Target: DUF1016 N-terminal domain-containing protein from Dysosmobacter sp.

Target sequence: MKQQNIPCAAAQKGEAMNVKKAADYSVMYRKLTEILARNLSQMDEIYAIGKAVSHRPEKGAAVAAAEFLQTNLPDRTGFSPRNVRRMRDFYKVYENDKLLLRLAMKIGWTLNVVIVEAALARDERK

Starting minibinder sequence: MSAEVLEFLLRFALKMKKSGVSGRRFRRLFRRLLRYFASNGVTSERSDRLVGRFFARFRRRIRRAD

A model of the two together, with the target as the first chain:
Amino acid sequence: MKQQNIPCAAAQKGEAMNVKKAADYSVMYRKLTEILARNLSQMDEIYAIGKAVSHRPEKGAAVAAAEFLQTNLPDRTGFSPRNVRRMRDFYKVYENDKLLLRLAMKIGWTLNVVIVEAALARDERK
Amino acid sequence: MSAEVLEFLLRFALKMKKSGVSGRRFRRLFRRLLRYFASNGVTSERSDRLVGRFFARFRRRIRRAD
């Protein structure tokens, strides 16, 4: 009975047009759910999340993923949109180099963030 | 970034982790490392020597700063 707190007719009427803007993230959400069920190590989970998000090129994908992860894991930290973008960047840097990924998996997330930021900034300078 | 430079940076980070360096201190040392590469040019056959020289220099600074 209290689920109809504040109906907004304008938001509901705009849903057909907003479908294109809101983008359908259902495939990404299914991938994220599968990742969480696998009980991966911290670094393996970060890489898998980054991969799932990287298949959506738009800026909103990381925000949507962060909201989904926070909703499904409210007791965990580390799923801010900024940190999810970092996970995507981590995937992008290592997706084609399994040997380097193994080295990266041996260091903590904080140090990997620093290395990935340098790798992408240097490529942008080219 | 070349795979050789990235591998060097990862091995540098692993040594820093084993030494207890993290966060802001790592960022500062890392920027100095990038400037050192820019000044000296990095090739694949010279990267091991540069790693050795850099760690010797940074290990002493890390120990003294603590």

All structures and outcomes described here were predicted by computer, and none was confirmed by experiment.

## Variant 1

M1F+R11T underperformed the starting design in silico, so that design remained the reference. In the binder's N-terminal loop, Met1 had rested against target Ala118 and Ala119 and made a backbone hydrogen bond to target Asp123. Phe1 kept both alanine contacts and reached target Arg122, but the hydrogen bond disappeared. On binder helix 1, the short Thr11 only grazed target Leu103, where Arg11 had packed, and Leu6 lost contact with target Tyr94. These losses may have outweighed the ring's extra reach.

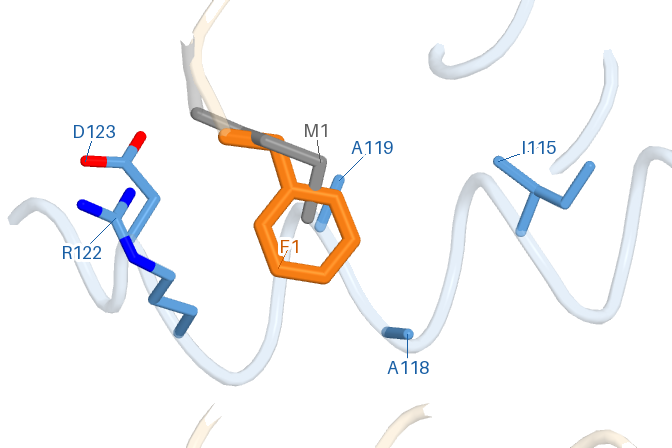
M1F near target Ala118, Ala119, Arg122 and Asp123, with the old side chain in gray, the new one in orange and target residues in blue. The close-ups each come from a single predicted structure, whose polar contacts are dashed; the description keeps to bonds found in a majority of the models.

## Variant 2

V5W+K17W underperformed the reference by a wide margin in silico. Binder Lys17, on helix 1, had done two jobs, hydrogen bonding to the backbone of target Lys106 and lying against target Ile107. Binder Val5 had no consistent partner. The variant could not be placed reliably on the target, leaving its contacts unknown, though a rigid indole seemed a poor stand-in for lysine's flexible chain and terminal amine.

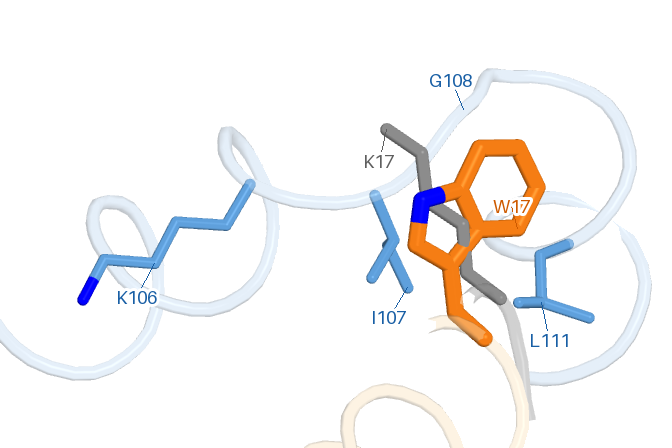
K17W beside target Lys106, Ile107, Gly108 and Leu111.

## Variant 3

With A13T+R27W, the binder underperformed in silico. Its Ala13, on helix 1, had sat against target Ile107. Its Arg27, on helix 2, had touched target Val114 while lying near the like charge of target Arg86. Tryptophan removed that positive charge, but any benefit may have been offset by its bulk or by the polar, branched threonine. The predicted complex was too uncertain to tell.

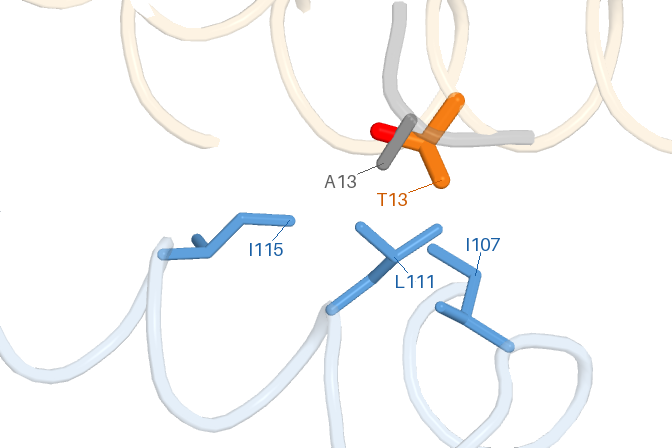
A13T with target Ile107, Leu111 and Ile115.

## Variant 4

A13V+K17R underperformed the reference in silico. Both binder positions had contacted target Ile107, and both substitutions preserved chemical character while adding size. Valine may have crowded that contact, or arginine may have fitted the backbone of target Lys106 less well than lysine. No dependable binding arrangement emerged to support either explanation.

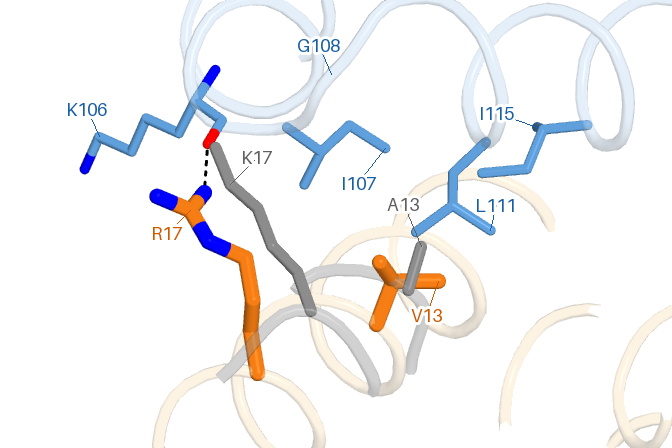
K17R and A13V near target Lys106, Ile107, Leu111 and Ile115.

## Variant 5

In silico, V5A+E7R+K17M+R27K underperformed the reference. Binder Glu7 had leaned on target Leu100 and binder Arg27 on target Val114, whereas binder Val5 had made no lasting contact. The substitutions reversed the charge at position 7 and left position 17 without a side-chain donor for the backbone of target Lys106. Either could have mattered, but the variant's placement was unresolved.

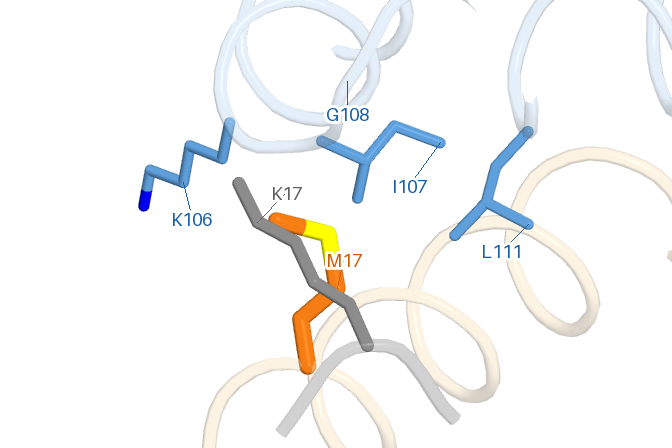
K17M alongside target Lys106, Ile107, Gly108 and Leu111.

## Variant 6

The combination V5L+E7I+F26M+F30R underperformed heavily in silico. On binder helix 2, Phe30 had covered target Val114 and Ile115, and Phe26 had brushed target Leu111. On helix 1, Glu7 had met target Leu100, while Val5 had no regular partner. Bringing a charged arginine to a nonpolar patch was a plausible cause, although the simultaneous substitutions and an unreliable predicted complex prevented a firm assignment.

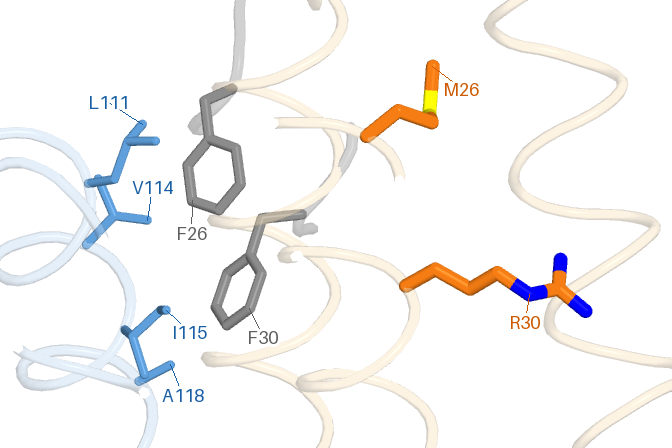
F30R and F26M, with the variant overlaid on the reference pose, near target Leu111, Val114, Ile115 and Ala118.

## Variant 7

A13F+F26Y greatly underperformed the reference in silico. Phenylalanine put a large ring where the methyl of binder Ala13 had met target Ile107, and tyrosine added a hydroxyl to a binder ring that had skimmed target Leu111. The prediction settled on no trustworthy orientation. Crowding at position 13 would fit the earlier threonine and valine results, but none of those substitutions had been tested alone.

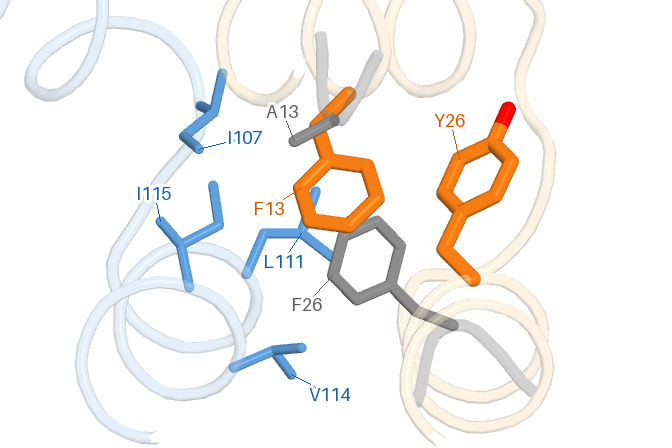
A13F and F26Y with target Ile107, Leu111, Val114 and Ile115.

## Variant 8

A3R+V21I+L34A+F54I outperformed the reference by a wide margin in silico, and all four substitutions were carried into the new reference. Binder Ala3, early in helix 1, had scarcely reached target Asp97 and Leu100. Arg3 formed a salt bridge with Asp97, in a target loop, and packed against Leu100. Arginine suits such a site because it carries a charged tip on a hydrocarbon stem.

On binder helix 2, Leu34 had pressed against target Ala118, whereas Ala34 only lightly touched target Val114 and Ala118. Binder Leu9 also gained contact with target Ile115, perhaps because the smaller residue let the helices settle differently. Binder positions 21, in a loop, and 54, on helix 3, had no persistent target contact before or after. The salt bridge was an appealing explanation, but the gain belonged to the whole set.

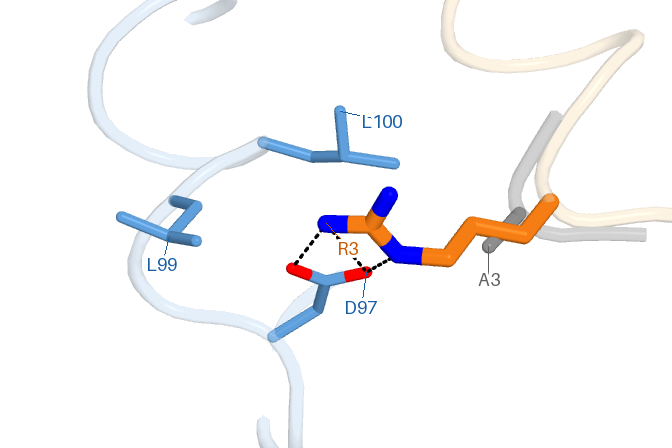
A3R beside target Asp97, Leu99 and Leu100.

## Variant 9

Against the new reference, A13V+K17Y underperformed in silico. Binder Val13 and Tyr17 each kept contact with target Ile107 and added target Leu111, while binder Leu14 picked up target Leu103. However, the hydrogen bond from binder Lys17 to the backbone of target Lys106 was gone. The result suggested that extra nonpolar contact could not make up for this polar interaction.

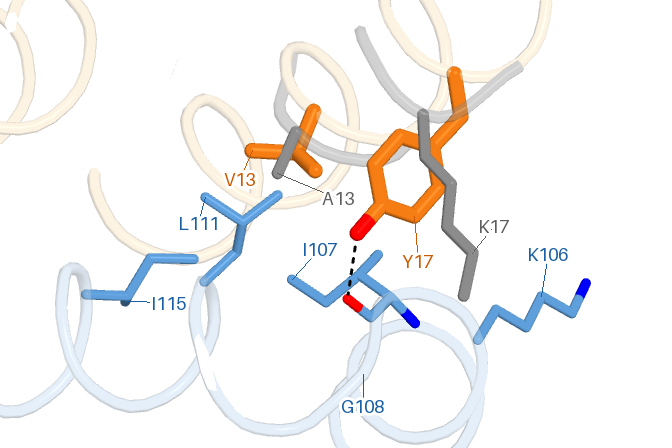
K17Y and A13V near target Lys106, Ile107, Leu111 and Ile115.

## Variant 10

The K17Y+L50A pair underperformed the reference in silico. Binder Tyr17 stayed against target Ile107 but lacked the hydrogen bond to target Lys106, and binder Ala38 lost its contact with target Ala118. Position 50, on binder helix 3, did not engage the target steadily as either leucine or alanine. Seeing the same bond vanish with a different companion substitution strengthened the case for lysine.

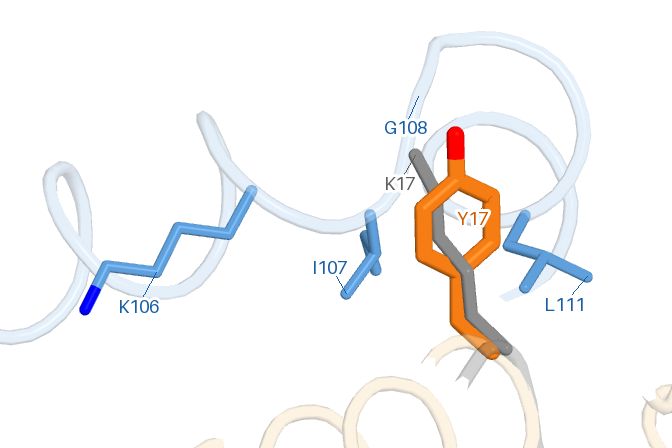
K17Y with target Lys106, Ile107, Gly108 and Leu111.

## Variant 11

L10V+R27Y+F30Q+A34G underperformed severely in silico. Binder Leu10, on helix 1, had nestled among target Tyr94, Leu100, Leu103, Ala104 and Ile115, and the shorter valine no longer reached Tyr94 or Ile115. On binder helix 2, Arg27 had contacted target Thr110, Phe30 had covered target Leu111, Val114 and Ile115, and Ala34 had grazed the surface. None of their replacements held a stable contact.

The binder shifted on the target. Its Phe26, Arg31 and Ala38 lost their contacts, while its Arg57 and Phe58 moved onto target Val114 and Leu111, respectively. Removing nonpolar bulk from both helices probably undermined the original fit, and glycine may also have loosened helix 2.

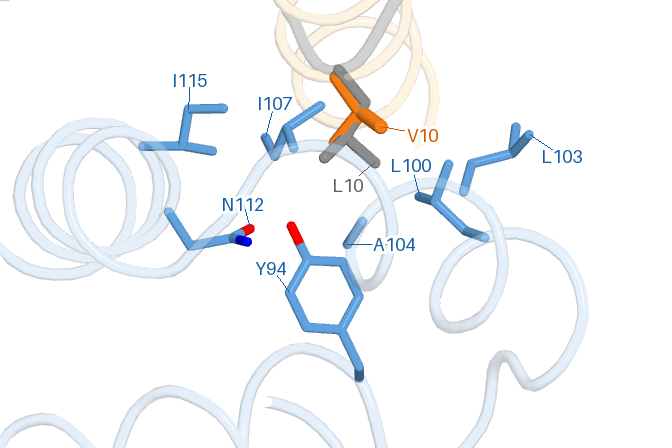
L10V among target Tyr94, Leu100, Leu103, Ala104 and Ile115.

## Variant 12

S47T+R61M outperformed the reference in silico and replaced it, so both substitutions were carried forward. The two positions lay on binder helix 3 and had no sustained target contact in either design. Elsewhere, binder Arg27 gained contact with target Val114, and binder Met1 lost target Ala118. These contacts did not explain the improvement, which may have been indirect.

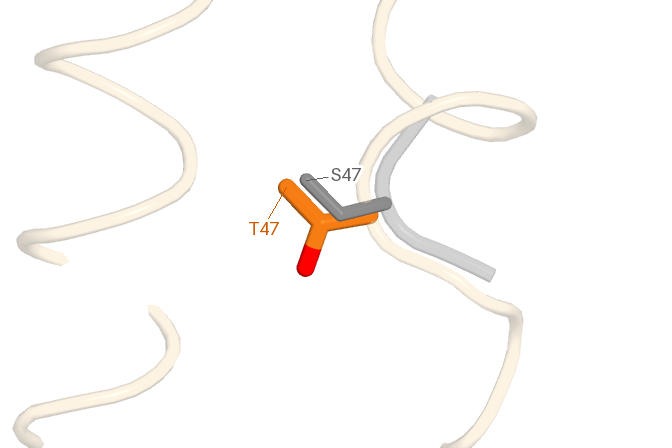
S47T, with no target residue near enough to be drawn.

## Variant 13

Added to the updated reference, K17Y+V42I underperformed in silico. Binder Tyr17 again retained target Ile107 while giving up the hydrogen bond to the backbone of target Lys106. Binder Leu6 also parted from target Val93, and binder loop position 42 had no regular partner with either side chain. Tyrosine at position 17 had now accompanied a decline in three combinations, making it the likelier cause.

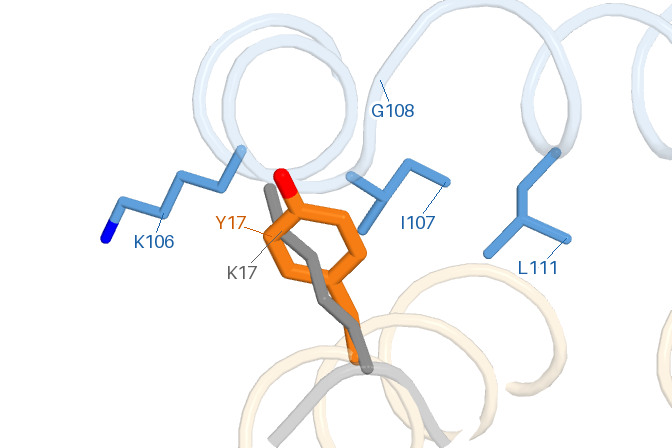
K17Y next to target Lys106, Ile107, Gly108 and Leu111.

## Variant 14

R3A+G23E+A34L+N40R strongly underperformed the reference in silico. Returning binder position 3 to alanine removed the salt bridge to target Asp97 and most of the contact with target Leu100. The restored binder Leu34 packed against target Val114, Ile115 and Ala118, yet binder Leu6, Leu9 and Ala13 lost target Val93, Ile115 and Leu111, respectively. Binder positions 23 and 40 remained without steady partners.

This partly mirrored variant 8, supporting the inference that Arg3, Ala34 or both helped seat helix 1. Because they reverted together, their contributions could not be separated.

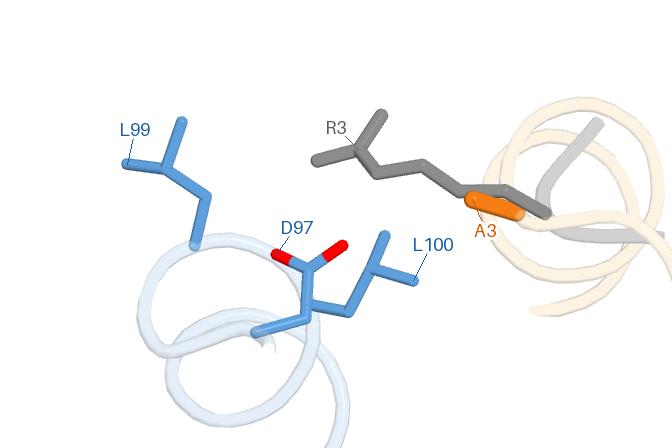
R3A beside target Asp97, Leu99 and Leu100.

## Variant 15

The binder carrying L50A+F58L underperformed in silico. Neither helix 3 position contacted the target consistently, before or after. Binder Met1 regained target Ala118, while binder Leu6 lost target Val93 and binder Ala13 lost target Leu111. Shrinking two hydrophobic side chains may have weakened the binder's internal support for helix 1, though the contacts offered no direct explanation.

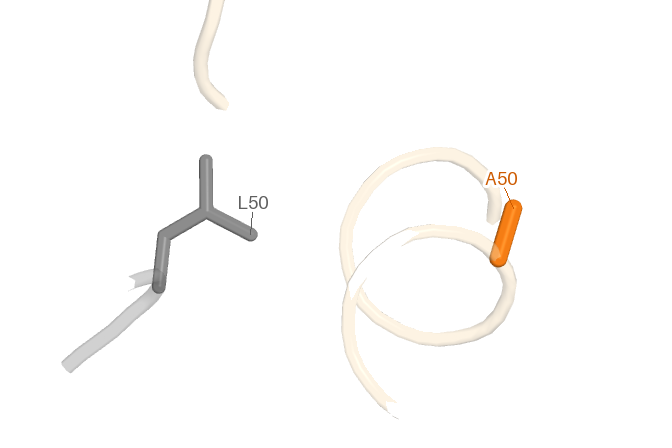
L50A, with the old binder overlaid on the new pose and no target residue close enough to show.

## Variant 16

L10E+R11W+R27T+R35W underperformed the reference by a large margin in silico. Binder Leu10 had occupied the nonpolar patch around target Tyr94, Leu100 and Ile115, and binder Arg11 had lain along target Leu103. On binder helix 2, Arg27 had met target Thr110 and Val114, while Arg35 had just reached target Ala118. No credible placement emerged for the variant. The cost of burying glutamate at position 10 was a likely contributor, but it was not isolated.

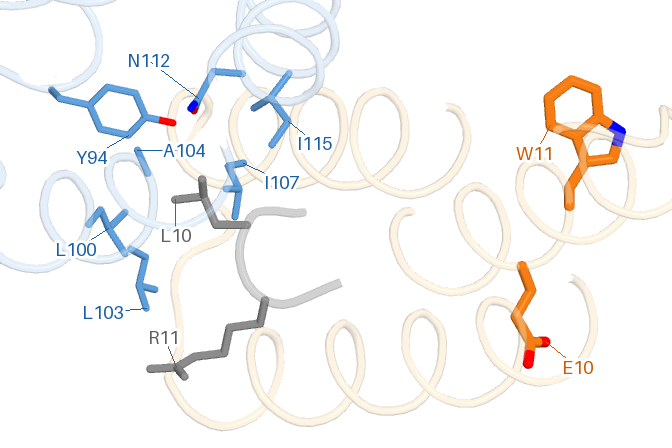
L10E and R11W, with the variant overlaid on the reference pose, near target Tyr94, Leu100, Leu103, Ala104 and Ile115.

## Final design

The best design was variant 12, carrying A3R+V21I+L34A+S47T+F54I+R61M. It far outperformed the starting design in silico, and its interface was predicted with confidence.

Final sequence: MSREVLEFLLRFALKMKKSGISGRRFRRLFRRLARYFASNGVTSERTDRLVGRIFARFRRMIRRAD

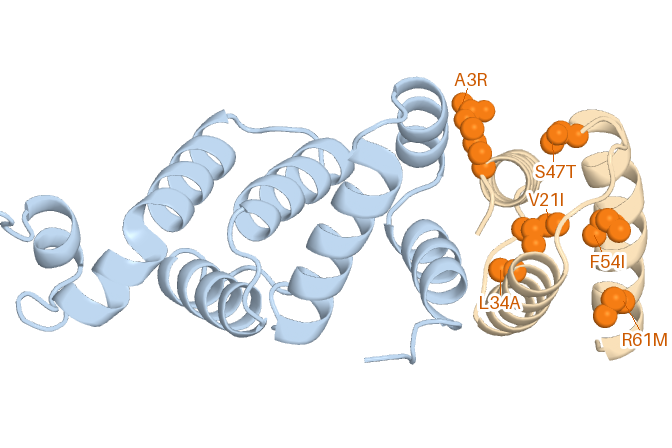
The final complex, with the target in pale blue, the binder in pale orange and side chains that differ from the start as orange spheres.

## What the predictions favored

The predictions favored a largely nonpolar interface carried by binder helices 1 and 2. Binder Leu10 spanned target Tyr94, Leu100, Leu103, Ala104 and Ile115, supported by binder Leu6, Leu9 and Leu14. The aromatic binder Phe30 covered target Leu111, Val114 and Ile115. Two long, basic binder residues flanked this core: Arg3 paired with target Asp97, and Lys17 hydrogen bonded to the backbone of target Lys106. The best design also had small alanines at binder positions 13 and 34, and arginines at 11, 27 and 31 lying along the target surface.

The predictions disfavored combinations that shortened or charged binder position 10, made position 30 polar, enlarged Ala13, replaced Lys17 or Arg27, or restored Ala3 and Leu34 together. They also disfavored trimming binder Leu50 and Phe58 together, despite their lack of steady target contact. Since every variant held several substitutions, these preferences for individual positions remained inferences about predicted binding.